Mutating an antibody Fv against acetone carboxylase

The target was acetone carboxylase from Micromonosporaceae, possibly a single domain of it: MVEELSPQCSAKGCRASAAWQLLWNNPKLHDPQYRKTWLACADHRVSLGAFLEARSFLREVTPFVSADDASIS

The starting Fv, numbered sequentially along each chain, was: VH: QVQLVQSGAEVKKPGSSVKVSCKASGGTFSDYVYSWVRQAPGQGLEWMGGIFPRRGKTNYAQKFQGRVTITADESTSTAYMELSSLRSEDTAVYYCAREPDESTSPHAAMAVWGQGTLVTVSS VL: AIRMTQSPSSVSASVGDRVTITCRASQGIDDDLAWYQQKPGRAPKLLISTADDLESGVPSRFSGGGSGRGFTLTISSLQLEDFATYYCQQTDDIPFTFGQGTKVEIK

Every structure, gain, loss and tie described here was computed rather than measured.

Round 1 combined heavy V33G, heavy F52V and light D32Y. The valine had rested on target L29, the phenylalanine on target H30, D31 and Y34, and the aspartate had formed a salt bridge with target R55. Predicted affinity was compromised, so the starting Fv remained the working design. The variant could not be placed reliably. Lost packing and lost charge were both plausible causes.

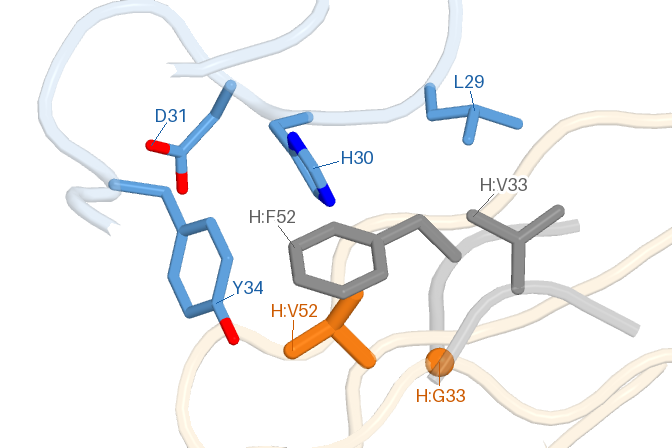
Heavy F52V and V33G beside target L29, H30, D31 and Y34, with old side chains gray, new ones orange and target residues blue. These views use one predicted model apiece and draw its polar contacts as dashes; only those that persist from model to model count as bonds in the text.

Round 2 tried heavy A108I, where the alanine had only grazed target L29. Modelled binding was essentially unaffected, and the mutation was set aside. The isoleucine did pack against the leucine, but that extra hydrophobic contact apparently added little alone.

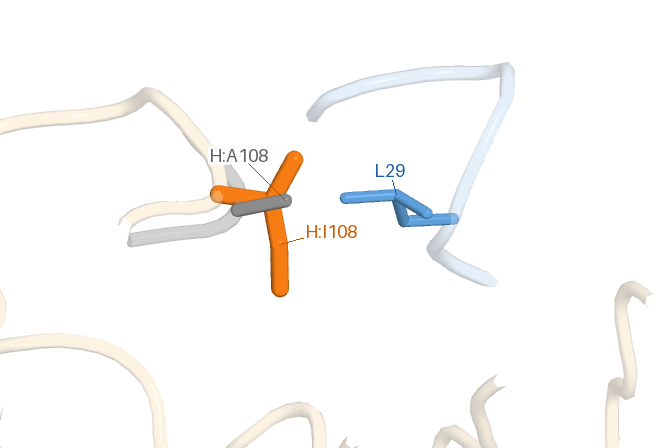
Heavy A108I beside target L29.

Round 3 paired heavy P106A with light D92G. The proline, in CDR-H3, had sat against target W24, W38, F51, L52 and F57, while the aspartate had brushed target K28. The predicted hold became tighter, and both mutations entered the working design. The alanine retained target W24, W38 and F57, the glycine backbone hydrogen-bonded to target K28, and heavy K57 gained a hydrogen bond to the backbone of target H30. Glycine's flexibility may have let CDR-L3 turn toward the lysine, though neither mutation was tested alone.

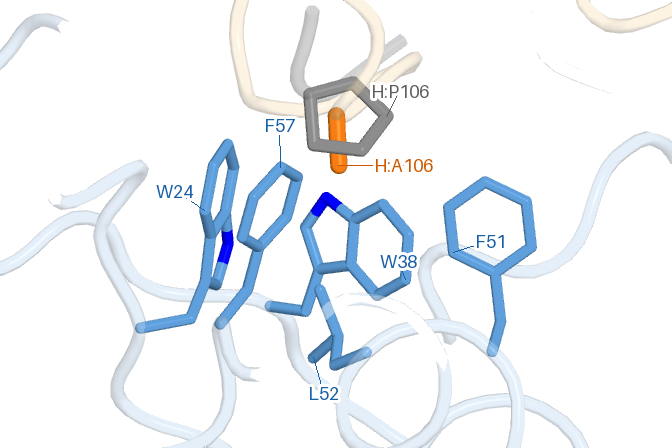
Heavy P106A among target W24, W38, F51, L52 and F57.

Round 4 brought heavy F52Y, light D53G and light D93R. The phenylalanine had lain against target H30 and Y34, and the aspartates had formed salt bridges with target K12 and K28, respectively. Against the working design, the trio was predicted to lose heavily on binding. No trustworthy pose emerged, but removing two acidic partners and putting arginine near a lysine seemed unfavorable, whatever the tyrosine did.

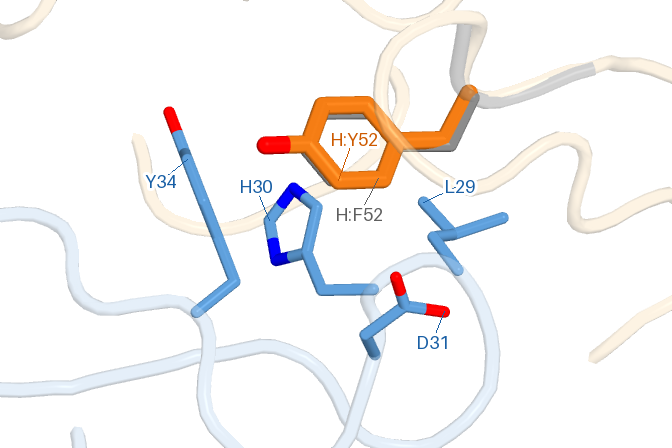
Heavy F52Y beside target L29, H30, D31 and Y34.

Round 5 tested heavy V33M and light L54K. The valine had contacted target L29, and the light-chain leucine had hydrogen-bonded through its backbone to target K12. Computed binding moved sharply downward, leaving no dependable structure to inspect. Methionine may have crowded the site, or the new lysine may have repelled target K12.

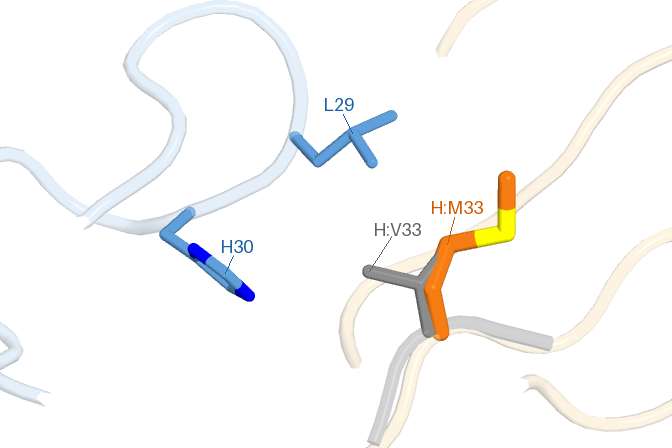
Heavy V33M near target L29 and H30.

Round 6 made heavy D31R, replacing a residue that lay against target Y34 and hydrogen-bonded through its backbone to target K36. Predicted affinity was about unaltered, and the aspartate stayed. The arginine made a backbone hydrogen bond to target Y34, while heavy E102 gained packing on target T37 and a hydrogen bond to its backbone. Tolerance of a reversal suggested that charge mattered little here.

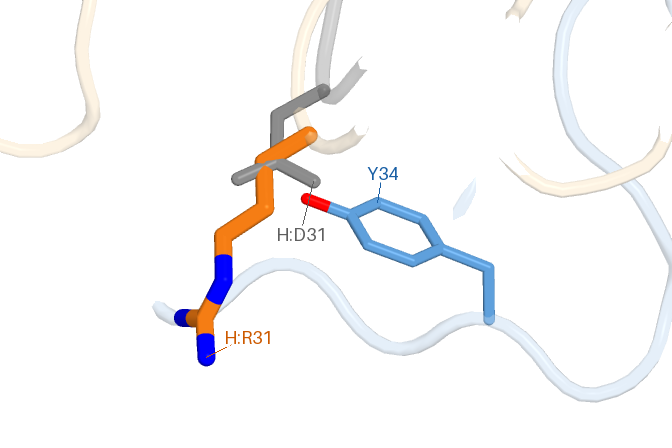
Heavy D31R beside target Y34.

Round 7 introduced light D30Q at a CDR-L1 position with no consistent target contact. Modelled binding improved, and the mutation was carried forward. The glutamine packed against R55 in the target's helix. Its extra length probably supplied a contact that aspartate, despite its complementary charge, had not made.

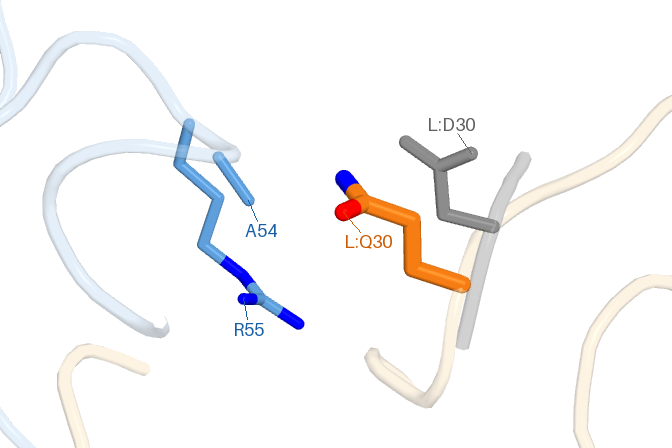
Light D30Q near target A54 and R55.

Round 8 made light D32E, lengthening an acid that had formed a salt bridge with target R55. The predicted hold was far looser. Glutamate kept the bridge and even packed against the arginine, but light Q30 lost its contact there. One extra methylene seemed enough to upset the arrangement around target R55, so conserving charge did not suffice.

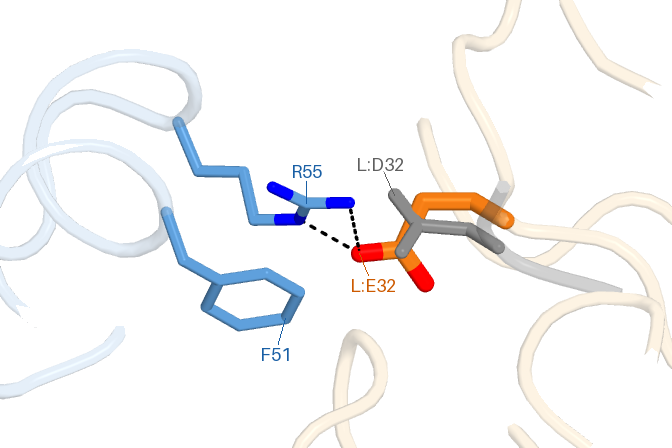
Light D32E beside target F51 and R55.

Round 9 combined heavy Y32V and heavy R55S. The tyrosine had made no persistent target contact, and the arginine had leaned on target D31. The pair roughly tied with the working design on predicted binding and was not kept. The valine stayed disengaged and the serine still met target D31, although heavy R54 lost its salt bridge to that residue. Neither large side chain appeared essential.

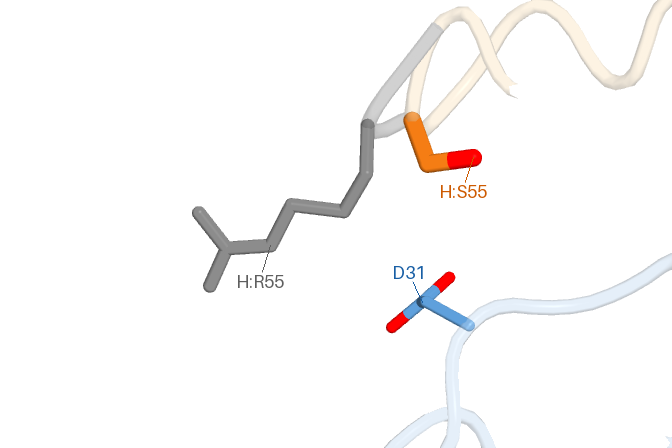
Heavy R55S beside target D31.

Round 10 tried heavy S103D with light G92A. The original backbones had hydrogen-bonded to target W38 and K28, respectively. Computed binding moved neither clearly up nor down, and the working design stood. The aspartate preserved the bond to target W38, as suited a main-chain interaction. The alanine only skimmed target K28, suggesting that the glycine's bond was dispensable or its loss offset.

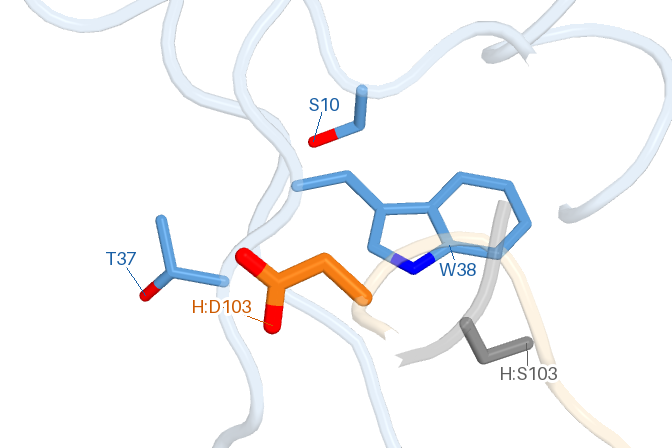
Heavy S103D near target S10, T37 and W38.

Round 11 tested heavy F52N alone, replacing the CDR-H2 ring that rested on target H30 and Y34. Predicted affinity was severely compromised. Asparagine made only glancing contact with target L29, H30, D31 and Y34. The salt bridge to target D31 passed from heavy R54 to heavy R55, and heavy K57 lost its hydrogen bond to the backbone of target P27. The ring probably both filled this space and steadied its neighbors.

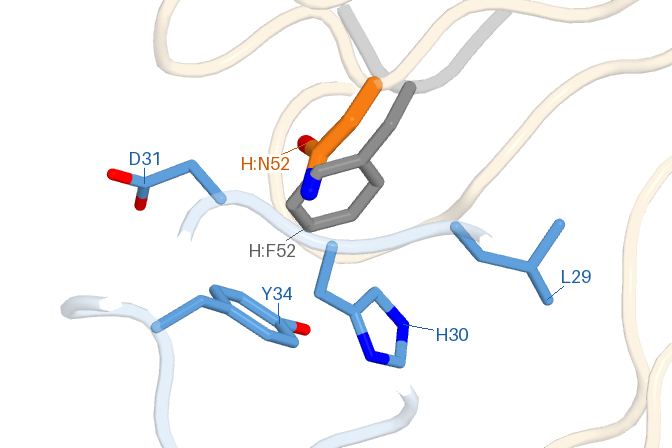
Heavy F52N beside target L29, H30, D31 and Y34.

Round 12 paired heavy F52Y with light T50S. The phenylalanine had contacted target H30 and Y34, and the threonine target F51. Modelled binding suffered badly, and the complex could not be positioned with confidence. The added hydroxyl may have lacked room, or the lost methyl may have mattered against target F51. Tyrosine was never tried alone, so the blame remained uncertain.

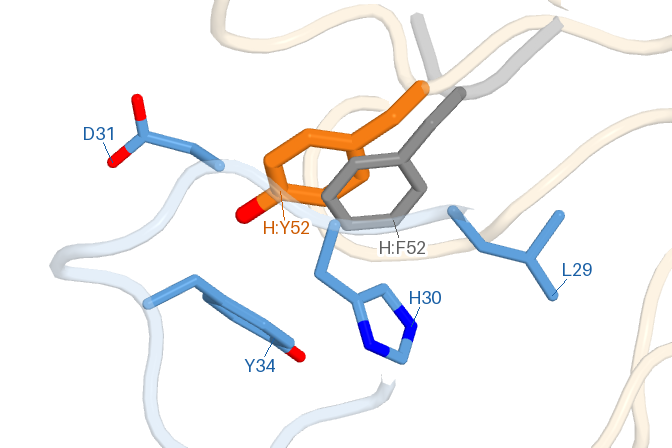
Heavy F52Y with target L29, H30, D31 and Y34.

Round 13 combined heavy R55S, heavy A108I and light D31T. The arginine had packed against target D31, the alanine had grazed target L29, and the aspartate had formed a salt bridge with target R55. The predicted hold tightened, and all three joined the working design. The serine kept its contact, the isoleucine packed against target L29, and heavy R54 again lost its bridge to target D31. The threonine hydrogen-bonded to target R55, where heavy H107 also gained packing and a hydrogen bond. Since both heavy mutations had appeared in ties, the threonine was a tempting explanation, but the gain could have required the combination.

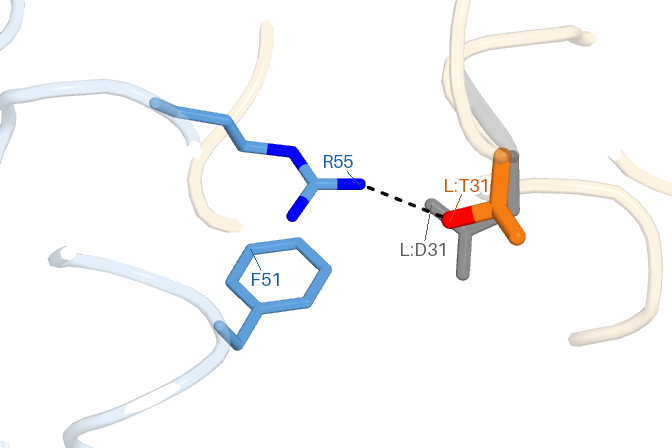
Light D31T beside target F51 and R55.

Round 14 brought heavy E99H and light Q30G. The glutamate, originally bridged to target K36, by then scarcely reached it, while the glutamine lay against target R55. The pair was predicted to lose to the working design by a wide margin and gave no reliable pose. Removing the glutamine plausibly undid its earlier benefit, though histidine near a lysine could also have hurt.

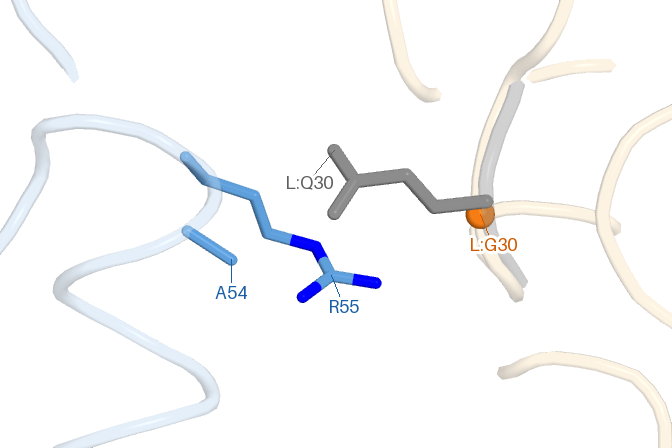
Light Q30G, laid onto the earlier design's pose, near target A54 and R55.

Round 15 made heavy H107G. The histidine had touched target F51, R55 and F57 and hydrogen-bonded to the arginine. Computed binding stayed about level, and the histidine was retained. Glycine made no lasting target contact, so the contacts did not explain why the loss cost so little.

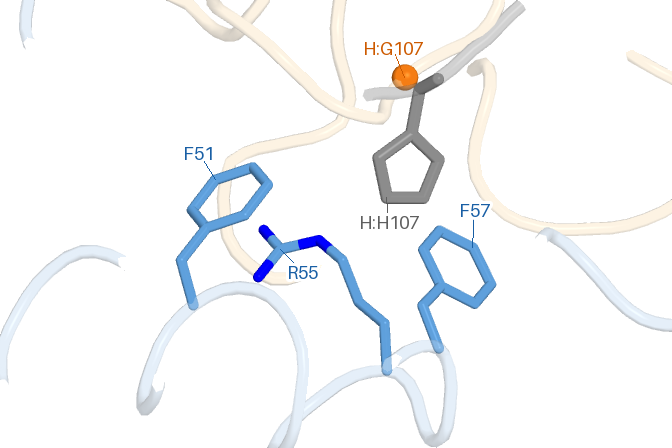
Heavy H107G near target F51, R55 and F57.

Round 16 isolated light G92A, at the glycine whose backbone hydrogen-bonded to target K28. Predicted affinity was essentially unaltered, and the glycine stayed. The alanine merely brushed the lysine. Heavy A106 lost target F57 and heavy H107 lost target R55, while heavy E102 gained packing on target K36. As in round 10, the glycine's bond seemed unnecessary, which weakened it as an explanation for round 3.

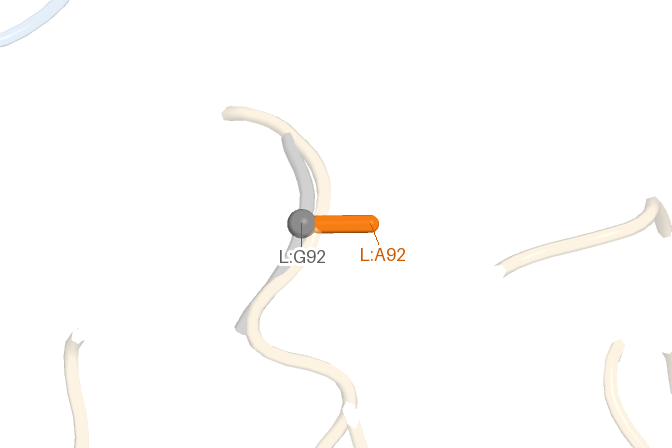
Light G92A, with no target residue close enough to draw.

Round 17 tested heavy V33H and light D53Y. The valine had rested on target L29, and the aspartate had made both packing and a salt bridge with target K12. Modelled binding suffered. Both replacements still touched their partners, but the bridge was gone. Heavy A106 lost target F51 and F57, and heavy H107 its hydrogen bond to target R55. New contacts from heavy D31, E99 and E102 to target Y34, H30 and K36, respectively, apparently did not compensate. Either the missing charge or the bulkier histidine could have been responsible.

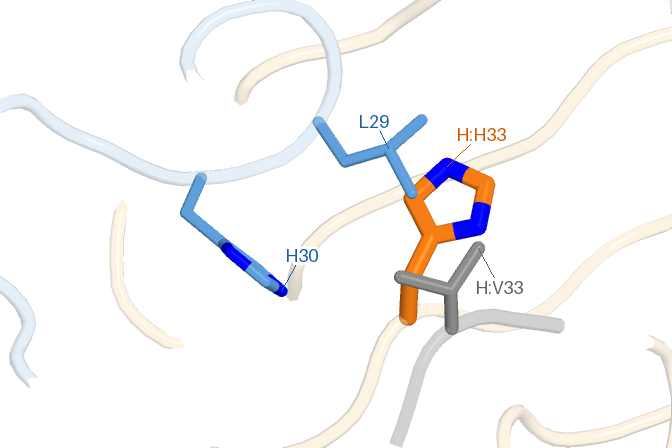
Heavy V33H beside target L29 and H30.

Round 18 combined heavy F52T, heavy N59R and light I94V. The phenylalanine had packed against target H30 and Y34, the asparagine had hydrogen-bonded to the backbone of target K28, and the isoleucine had skimmed target K28 and L29. The predicted hold was much looser. The arginine and valine preserved their predecessors' contacts, but the threonine hardly reached target L29 and H30. Heavy K57 lost its bond to target P27 and met target D31, while heavy E102 and light D93 gained packing on target K36 and K28, respectively. The resemblance to round 11 made the missing ring the likeliest cause.

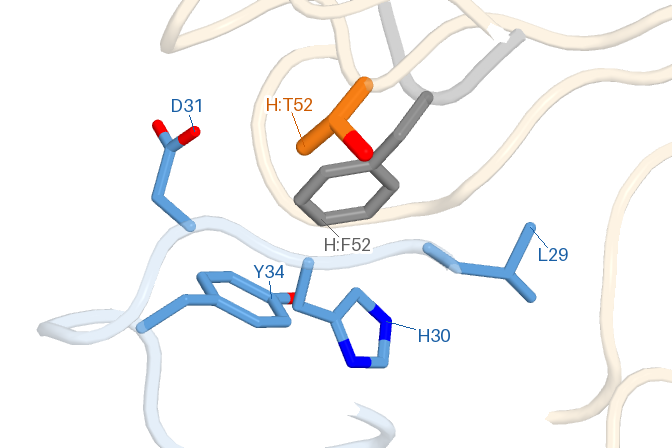
Heavy F52T beside target L29, H30, D31 and Y34.

The best design overall was therefore that of round 13, carrying heavy R55S, P106A and A108I with light D30Q, D31T and D92G. It was predicted to bind far better than the starting Fv, with moderate confidence in its modelled interface.

Its sequence was: VH: QVQLVQSGAEVKKPGSSVKVSCKASGGTFSDYVYSWVRQAPGQGLEWMGGIFPRSGKTNYAQKFQGRVTITADESTSTAYMELSSLRSEDTAVYYCAREPDESTSAHIAMAVWGQGTLVTVSS VL: AIRMTQSPSSVSASVGDRVTITCRASQGIQTDLAWYQQKPGRAPKLLISTADDLESGVPSRFSGGGSGRGFTLTISSLQLEDFATYYCQQTGDIPFTFGQGTKVEIK

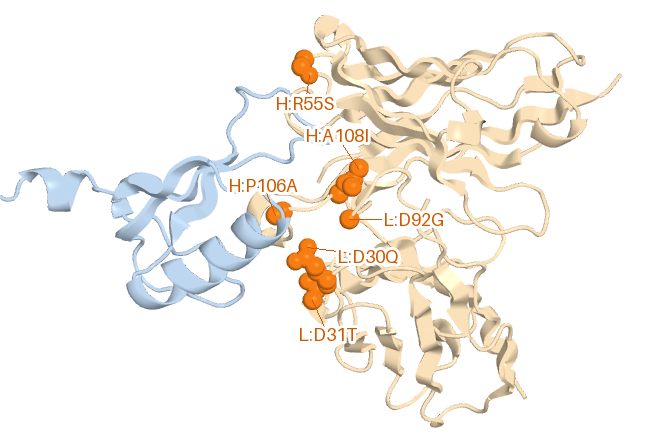
The whole final complex, with the target pale blue, the binder pale orange and side chains that differ from the start as orange spheres.

Along the target loop from P27 to Y34, the predictions favored closely fitted hydrophobic residues. Phenylalanine at heavy 52 and valine at heavy 33 stood out, since every variant replacing either fared worse, although only heavy F52N was tested alone. Heavy I108 and light F96 added packing on target L29, while heavy K57 and N59 hydrogen-bonded to the loop's backbone. On the target's aromatic patch of W24, W38, F51 and F57, alanine sufficed at heavy 106, with light T50 also meeting target F51.

Around target R55, the predictions favored a mixed polar set: glutamine at light 30 for packing, threonine at light 31 for a hydrogen bond, and the short aspartate at light 32 for the salt bridge. They also favored keeping light D53 and D93 opposite target K12 and K28, though that evidence came from combined mutations. Heavy 31, 32, 55, 103 and 107 tolerated the replacements tried, and light 92 accepted glycine or alanine. The changes to avoid, by these predictions, were replacing the ring at heavy 52, resizing heavy 33, lengthening light 32, and removing the acids that faced target K12 and K28.